Engineer: The target is ribosomal-protein-serine acetyltransferase from Halolactibacillus: MYNYVIEEGIELRPLQVFHTEPLYHLIKASKQHLREFLIFVDLTTKEEHTRQFVEETVLSNAKMKTFVSVIYVDNQVAGLVGFNDIDYQNKRAEIGYWLGEPYIGQGIMTKSAEKMIAYGFDALQLNRMDLKAASTNAKSRAVAERLGFKEEGIIRQAEWMHDHYLDHVHYGLLKHEYNKRTQVNK

The starting minibinder is: MSESEIKAMEGIRYFAEYLKENGPDAIKKMTVDEIFELLKEYMTDDQIILLIIVLDPKRFQFGI

Backbone model:
Amino acid sequence: MYNYVIEEGIELRPLQVFHTEPLYHLIKASKQHLREFLIFVDLTTKEEHTRQFVEETVLSNAKMKTFVSVIYVDNQVAGLVGFNDIDYQNKRAEIGYWLGEPYIGQGIMTKSAEKMIAYGFDALQLNRMDLKAASTNAKSRAVAERLGFKEEGIIRQAEWMHDHYLDHVHYGLLKHEYNKRTQVNK
Amino acid sequence: MSESEIKAMEGIRYFAEYLKENGPDAIKKMTVDEIFELLKEYMTDDQIILLIIVLDPKRFQFGI
Repeated sequence: MYNYVIEEGIELRPLQVFHTEPLYHLIKASKQHLREFLIFVDLTTKEEHTRQFVEETVLSNAKMKTFVSVIYVDNQVAGLVGFNDIDYQNKRAEIGYWLGEPYIGQGIMTKSAEKMIAYGFDALQLNRMDLKAASTNAKSRAVAERLGFKEEGIIRQAEWMHDHYLDHVHYGLLKHEYNKRTQVNK
Repeated sequence: MSESEIKAMEGIRYFAEYLKENGPDAIKKMTVDEIFELLKEYMTDDQIILLIIVLDPKRFQFGI
């Protein structure tokens, strides 16, 4: 896998085991921000937990079941973006991501997700992207909408988060919608 | 073998029998709290977390 430059100071790099320590420190430093919508944050109490997750994910990437990349901002690890689940039989993938607290609100996630979407449609020849967001996660929903995803439904009380239920809004993006938006459907 | 290692082995055997009785995907149907209550007599918190990552990595998938 190769580094992919999005723009000056922002790039995607393939996930590798040596990302364990910087990812762990970023999760730990961003705990209050991340734990609002990400259950794994409270479970990550030691670097060893992050190492196990990274090792499982590197293996899953090698088997082409996932495609997870590290977001770099000014040579610092800033978060993750990628396909959590790739269904080659039905030509669809679920996209997911998170950013560390210092990097939110700067357009980084939209730019990073856009590159993953392009890879999925253009290189992997997928037909559909799935995206789920908590109904109360306005920033994440805005990213989906800016990228041209269509809201397809709400799954009420879909996820137990600490002491309350989250509703999930489900979004989809089809290849022909992506092509029309990029003016490459011919 | 250390006392901690002996307890971890007992926990793995106990959990294997639990899965035989409840199905191979039983852990995926449990809350984190339920998994800890099931295994806390046999494993440390760290060992339980590592087991969850291996058996149900979707809990460590990032969302939006």

Analyst: All structures and binding effects here are model predictions, and experiments might show something different.

Engineer: Gain, loss or no change from Q61F/G63E?

Analyst: No real predicted change, so the starting design stays. In the binder's tail, Phe61 trades a hydrogen bond to the backbone of target Asn84 for packing against target Phe53, Val68 and Leu80. But binder Phe62 loses Val68 and Leu80, so the rings may compete for one patch. Binder Glu63 only grazes the target.

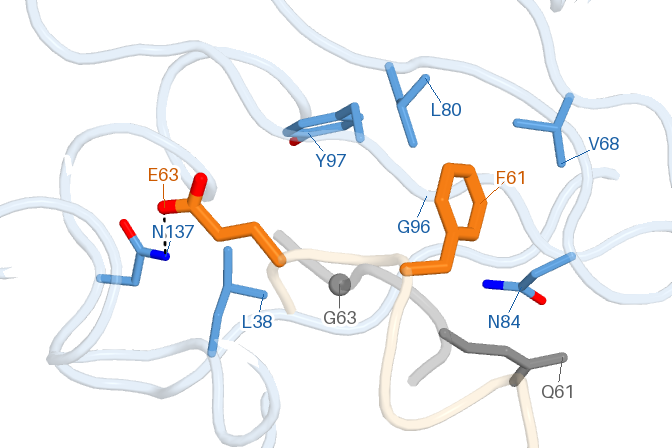
Q61F/G63E near target Val68, Leu80 and Asn84, with old side chains gray, new ones orange and target residues blue. Here and below, any dashes link polar atoms that lie close in one sampled model; the description keeps to bonds found in a majority of the models.

Engineer: What's the likely effect of T31Y/D33Y/Q61M/G63N?

Analyst: A large predicted gain, making this the best design so far. Binder positions 31 and 33 previously had no lasting contact. Both tyrosines now meet target Trp160, and Tyr31 also packs against target Glu159 and Tyr165 and hydrogen-bonds to the Gln157 backbone. Binder Met61 reaches the hydrophobic target Phe53 and Val68, while Asn63 makes little contact. The added packing plausibly helps, though no replacement is isolated.

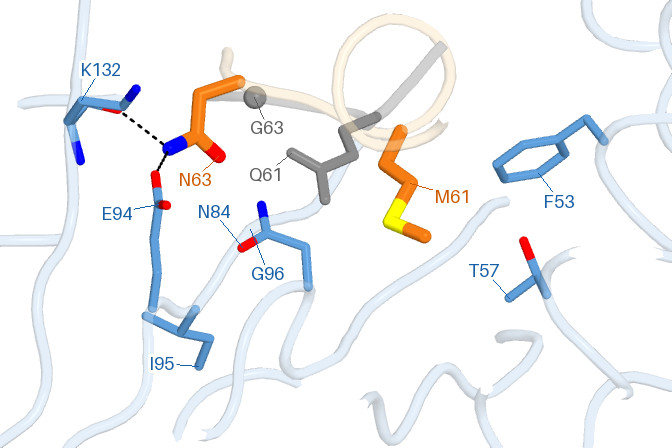
Q61M/G63N beside target Phe53, Asn84 and Lys132.

Engineer: Should D46L/F60L be considered a gain-of-binding mutant?

Analyst: No, predicted binding falls sharply, with no reliable placement of the binder. Leucine cannot reproduce binder Asp46's salt bridge to target Lys46 or hydrogen bond to His49. It may also cover target Phe40, Leu43 and Phe53 less well than binder Phe60 does.

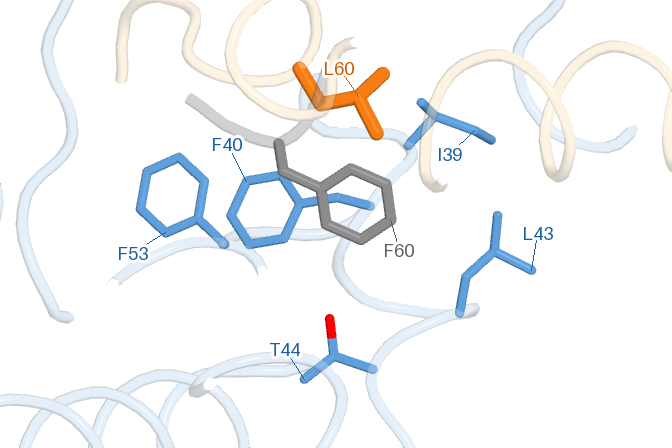
F60L with target Phe40, Leu43 and Phe53.

Engineer: Gain, loss or no change from L50G/F60E/M61Q/F62L?

Analyst: A large predicted loss, and the new contacts are uncertain. Glycine removes binder Leu50's packing against target Glu48, His49 and Gln52 and may weaken the binder's third helix. Glu60 would bring a charge to a hydrophobic patch, while binder position 61 becomes more polar and 62 loses its ring.

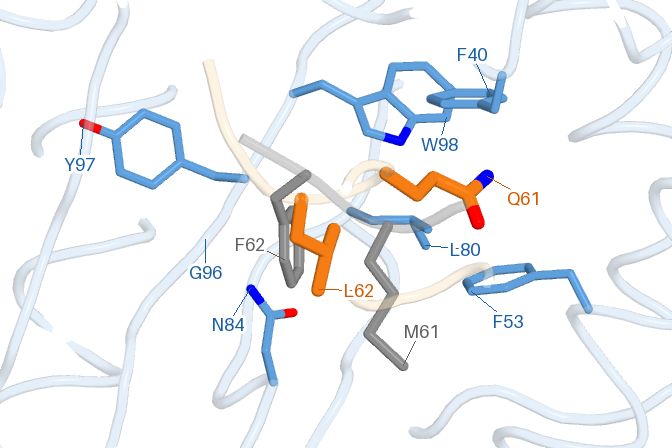
M61Q/F62L near target Phe53, Asn84 and Tyr97.

Engineer: What's the likely effect of Y31F/I49V/K58R/F62Y?

Analyst: Likely no real change in modelled binding, so these are not kept. Binder Phe31 retains its packing but loses the hydrogen bond, and Val49 adds target Leu43. Binder Arg58 keeps a salt bridge to target Asp85 but drops Glu94, while Tyr62 shifts to bond with target Lys132. These exchanges may cancel.

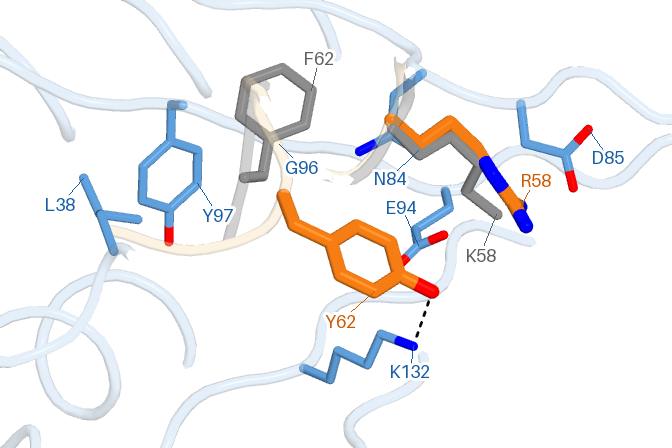
K58R/F62Y with target Asp85, Glu94 and Lys132.

Engineer: Should Y31H/F60M be considered a gain-of-binding mutant?

Analyst: No, it is predicted to lose binding. Of the tyrosine's partners, binder His31 keeps only target Trp160. Binder Met60 holds target Phe40 and Phe53 but lets go of Leu43. Either reduction could account for the loss.

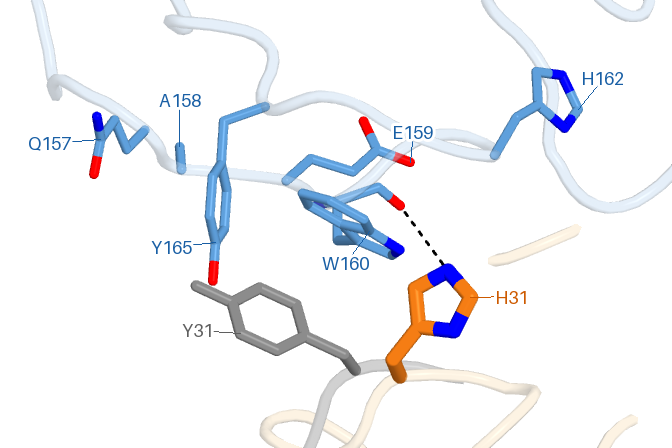
Y31H beside target Gln157, Trp160 and Tyr165.

Engineer: Gain, loss or no change from Y31L/F36S/I53R/F60L?

Analyst: A large computed loss, without a trustworthy bound structure. The binder gives up aromatic rings at 31, 36 and 60, the latter two of which rest against target Leu43. A long, charged arginine may also fit poorly where binder Ile53 meets target His49, Gln52 and Phe53.

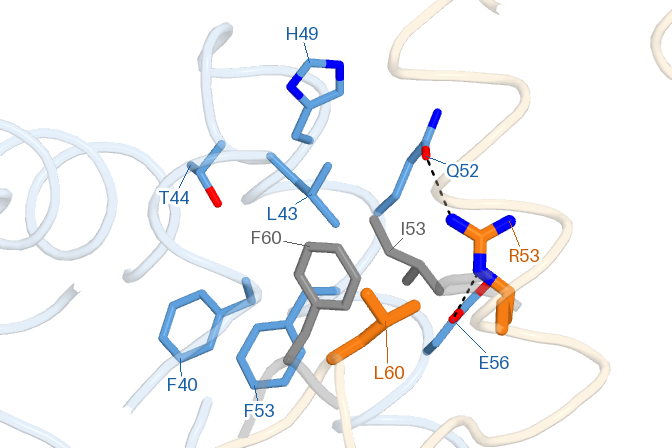
I53R/F60L near target Phe40, His49, Gln52 and Phe53.

Engineer: What's the likely effect of F36M/I49L/F62L/I64F?

Analyst: A large loss is expected, and the binder's position is unresolved. The old side chains touch target Leu43, His49, Tyr97 and Ser140, among others. Every replacement remains hydrophobic, which suggests that shape matters, but the contacts identify no culprit.

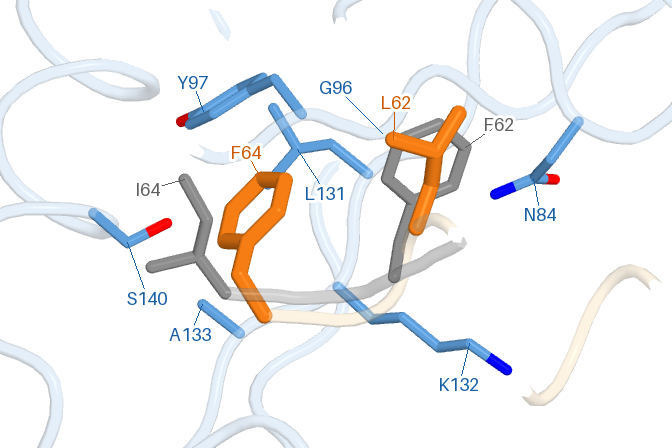
F62L/I64F with target Asn84, Tyr97 and Ser140.

Engineer: Should F62G/I64Y be considered a gain-of-binding mutant?

Analyst: Yes, it gains predicted binding and becomes the best design so far. Binder Gly62 gives up ring packing, but both it and Tyr64 form backbone-to-backbone hydrogen bonds with target Tyr97. Where Ile64 lay against target Tyr97 and Ser140, the tyrosine reaches target Leu34, Phe37 and Leu38 and hydrogen-bonds to His33. Binder Met61 adds target Leu80, Val81 and Gly96. Glycine's small size and flexibility may permit this rearrangement.

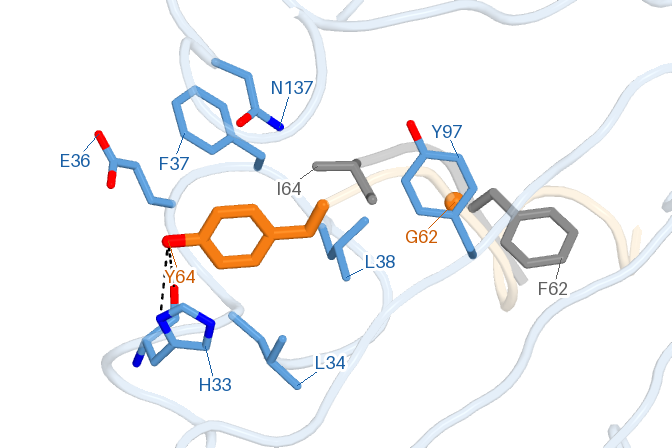
F62G/I64Y beside target His33, Phe37 and Tyr97.

Engineer: Gain, loss or no change from Y31N/F36E/V54I/M61W?

Analyst: A predicted loss. Binder Asn31 and Glu36 only brush target Trp160 and Leu43, respectively, where the old rings packed. Binder Ile54 keeps target Gln52, and Trp61 spreads across more of the target's strands, apparently without compensating.

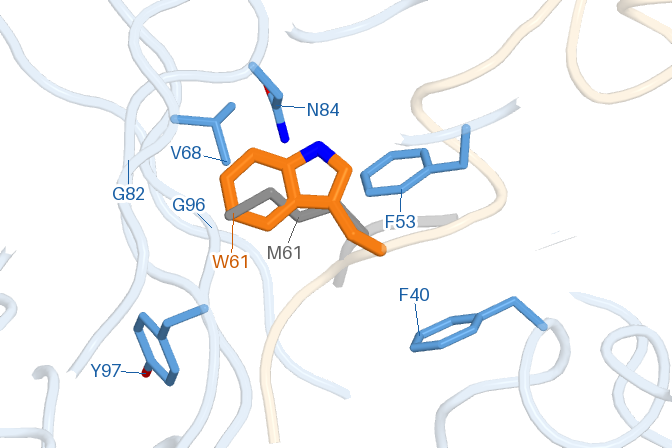
M61W with target Phe53, Val68, Asn84 and Tyr97.

Engineer: What's the likely effect of Y31F/P57L/R59H/F60Y?

Analyst: Likely a large loss in computed binding. Binder Tyr60 trades target Leu43 for a hydrogen bond to Thr44, and its hydroxyl may suit this greasy patch poorly. Binder Leu57 gains target Glu56 but lacks proline's rigidity, and His59 stays peripheral. Binder Phe31 loses its hydrogen bond, as it did in a neutral mutant. The contacts don't fully explain so large a drop.

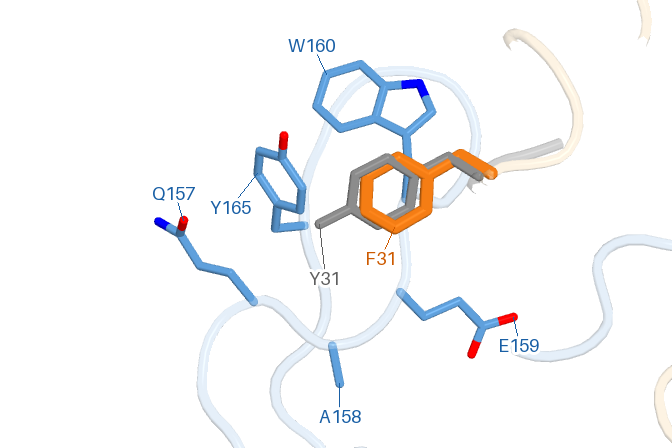
Y31F near target Gln157, Trp160 and Tyr165.

Engineer: Should P57I/F60L/G62R/Y64I be considered a gain-of-binding mutant?

Analyst: No, predicted binding is far weaker, and no dependable complex emerges. The binder loses Phe60's ring and Tyr64's bonds to target His33. Replacing Pro57 and Gly62 may also disturb the tail's path along target Tyr97.

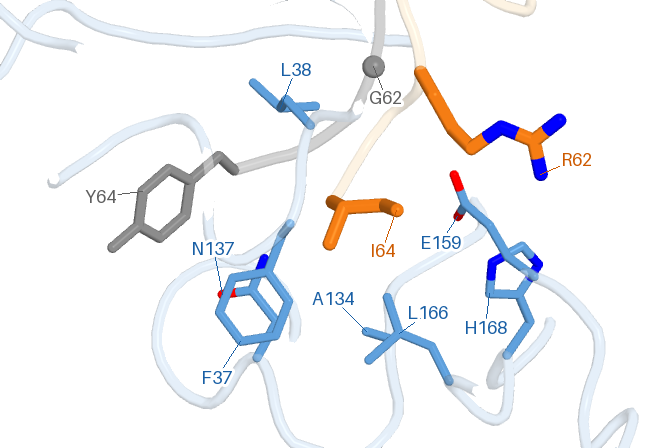
G62R/Y64I with target Phe37, Asn137 and Glu159.

Engineer: Gain, loss or no change from L50R/I53L/V54P/F60L?

Analyst: A large predicted loss, with the binding geometry uncertain. Binder Leu50, Ile53 and Val54 form the helix face against target Gln52. Proline could distort that helix and arginine disrupt its packing, but F60L again confounds the result.

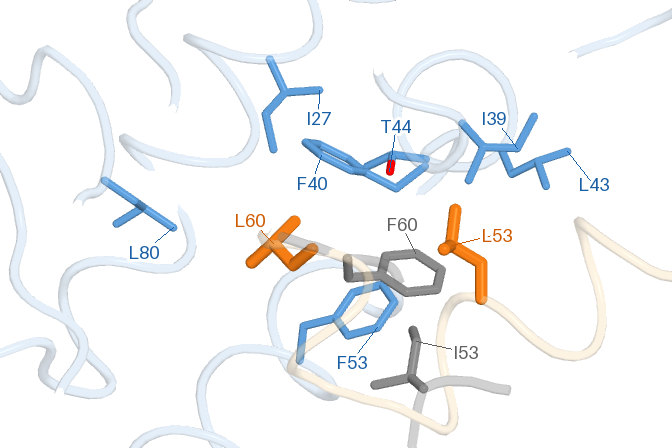
I53L/F60L beside target Phe40, Leu43 and Phe53.

Engineer: What's the likely effect of K58Y/F60I/G62L/Y64T?

Analyst: A large modelled loss. Binder Tyr58 forfeits the salt bridges to target Asp85 and Glu94, and Ile60 misses target Leu43. Binder Leu62 moves to target His168, while Thr64 leaves target His33 and bonds through its backbone to Asn137 and Ser140. Both lose their backbone pairing with target Tyr97, suggesting a less favorable tail arrangement.

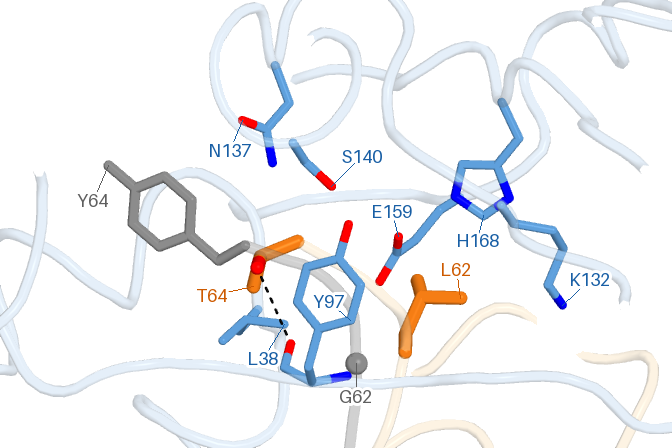
G62L/Y64T near target Tyr97, Asn137, Ser140 and His168.

Engineer: Should Y31R/D46H/N63H/Y64F be considered a gain-of-binding mutant?

Analyst: No, it is expected to lose binding. Lacking a hydroxyl, binder Phe64 leaves target His33 for a site around Leu131 and Val143. Binder His63 bonds to target Glu159 instead of the Tyr97 and Lys132 backbones. Binder Arg31 loses the bond to target Gln157, and His46 swaps its salt bridge for a hydrogen bond to target Glu48. The hydroxyl may steer the tail, though any of these could contribute.

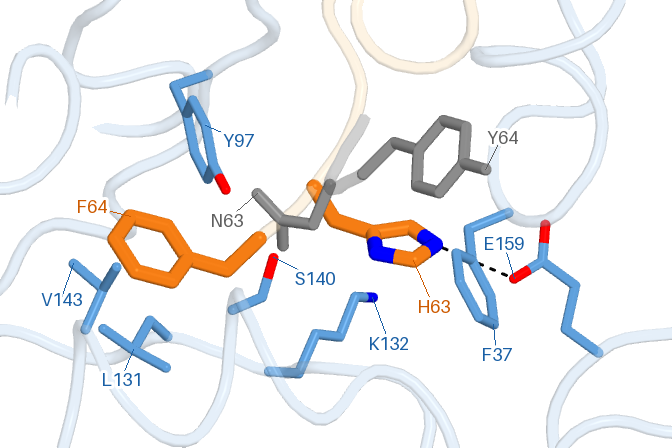
N63H/Y64F near target Tyr97, Leu131 and Glu159, with the old binder laid onto the new pose.

Engineer: Gain, loss or no change from I27L/K29R/V32I/I49V?

Analyst: A predicted gain, so these replacements are kept. Binder positions 27 and 29 still make no persistent contact. Binder Ile32 keeps target Leu43 but loses Ile39, and Val49 stays against target His49. The contacts don't explain the improvement.

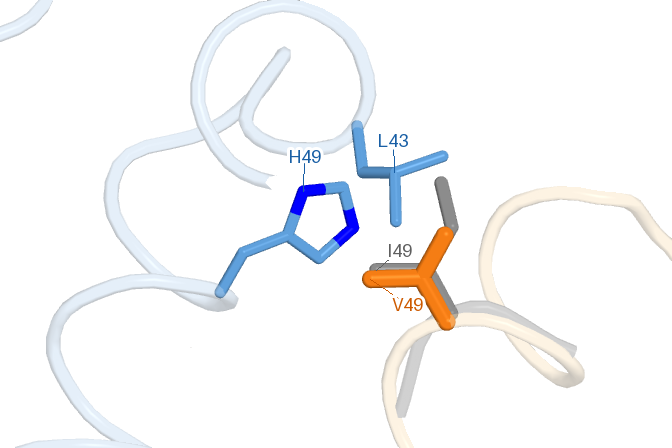
I49V with target Leu43 and His49.

Engineer: Which design is best overall?

Analyst: The one combining T31Y/D33Y/Q61M/G63N, F62G/I64Y and I27L/K29R/V32I/I49V. It has a confidently modelled interface and is predicted to bind far better than the start: MSESEIKAMEGIRYFAEYLKENGPDALKRMYIYEIFELLKEYMTDDQIVLLIIVLDPKRFMGNY

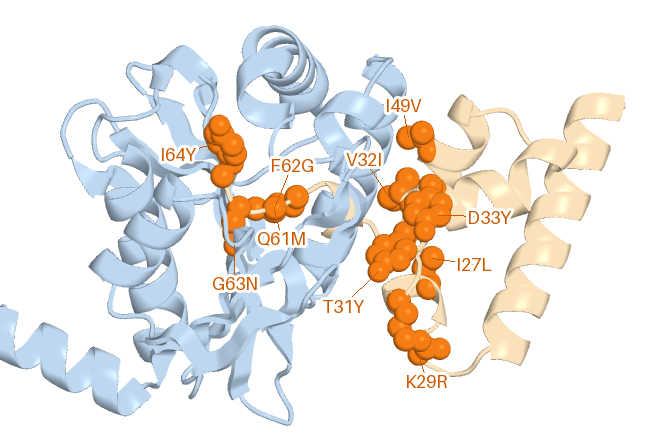
The final complex, with the target pale blue, the binder pale orange and side chains that differ from the start as orange spheres.

Engineer: What does this target want from a binder?

Analyst: The predictions favor aromatic rings at binder positions 31 and 33 against target Trp160, and hydrophobic side chains at 32 and 36 against target Leu43. They also favor a nonpolar helix face at binder positions 49, 50, 53 and 54 along target His49 and Gln52. Binder Asp46 and Lys58 supply complementary charges.

In the binder's tail, the favored pattern is Phe60 on target Phe40, Leu43 and Phe53, Met61 on target Val68 and Leu80, and Gly62 with Tyr64, pairing with the target's Tyr97 backbone and reaching its His33.

The predictions argue against giving up the rings at binder positions 31 and 36, breaking the third helix, or undoing the Gly62 and Tyr64 pair. Above all, every mutant replacing binder Phe60 fares worse. Since replacements always come in groups, each single-position preference remains an inference.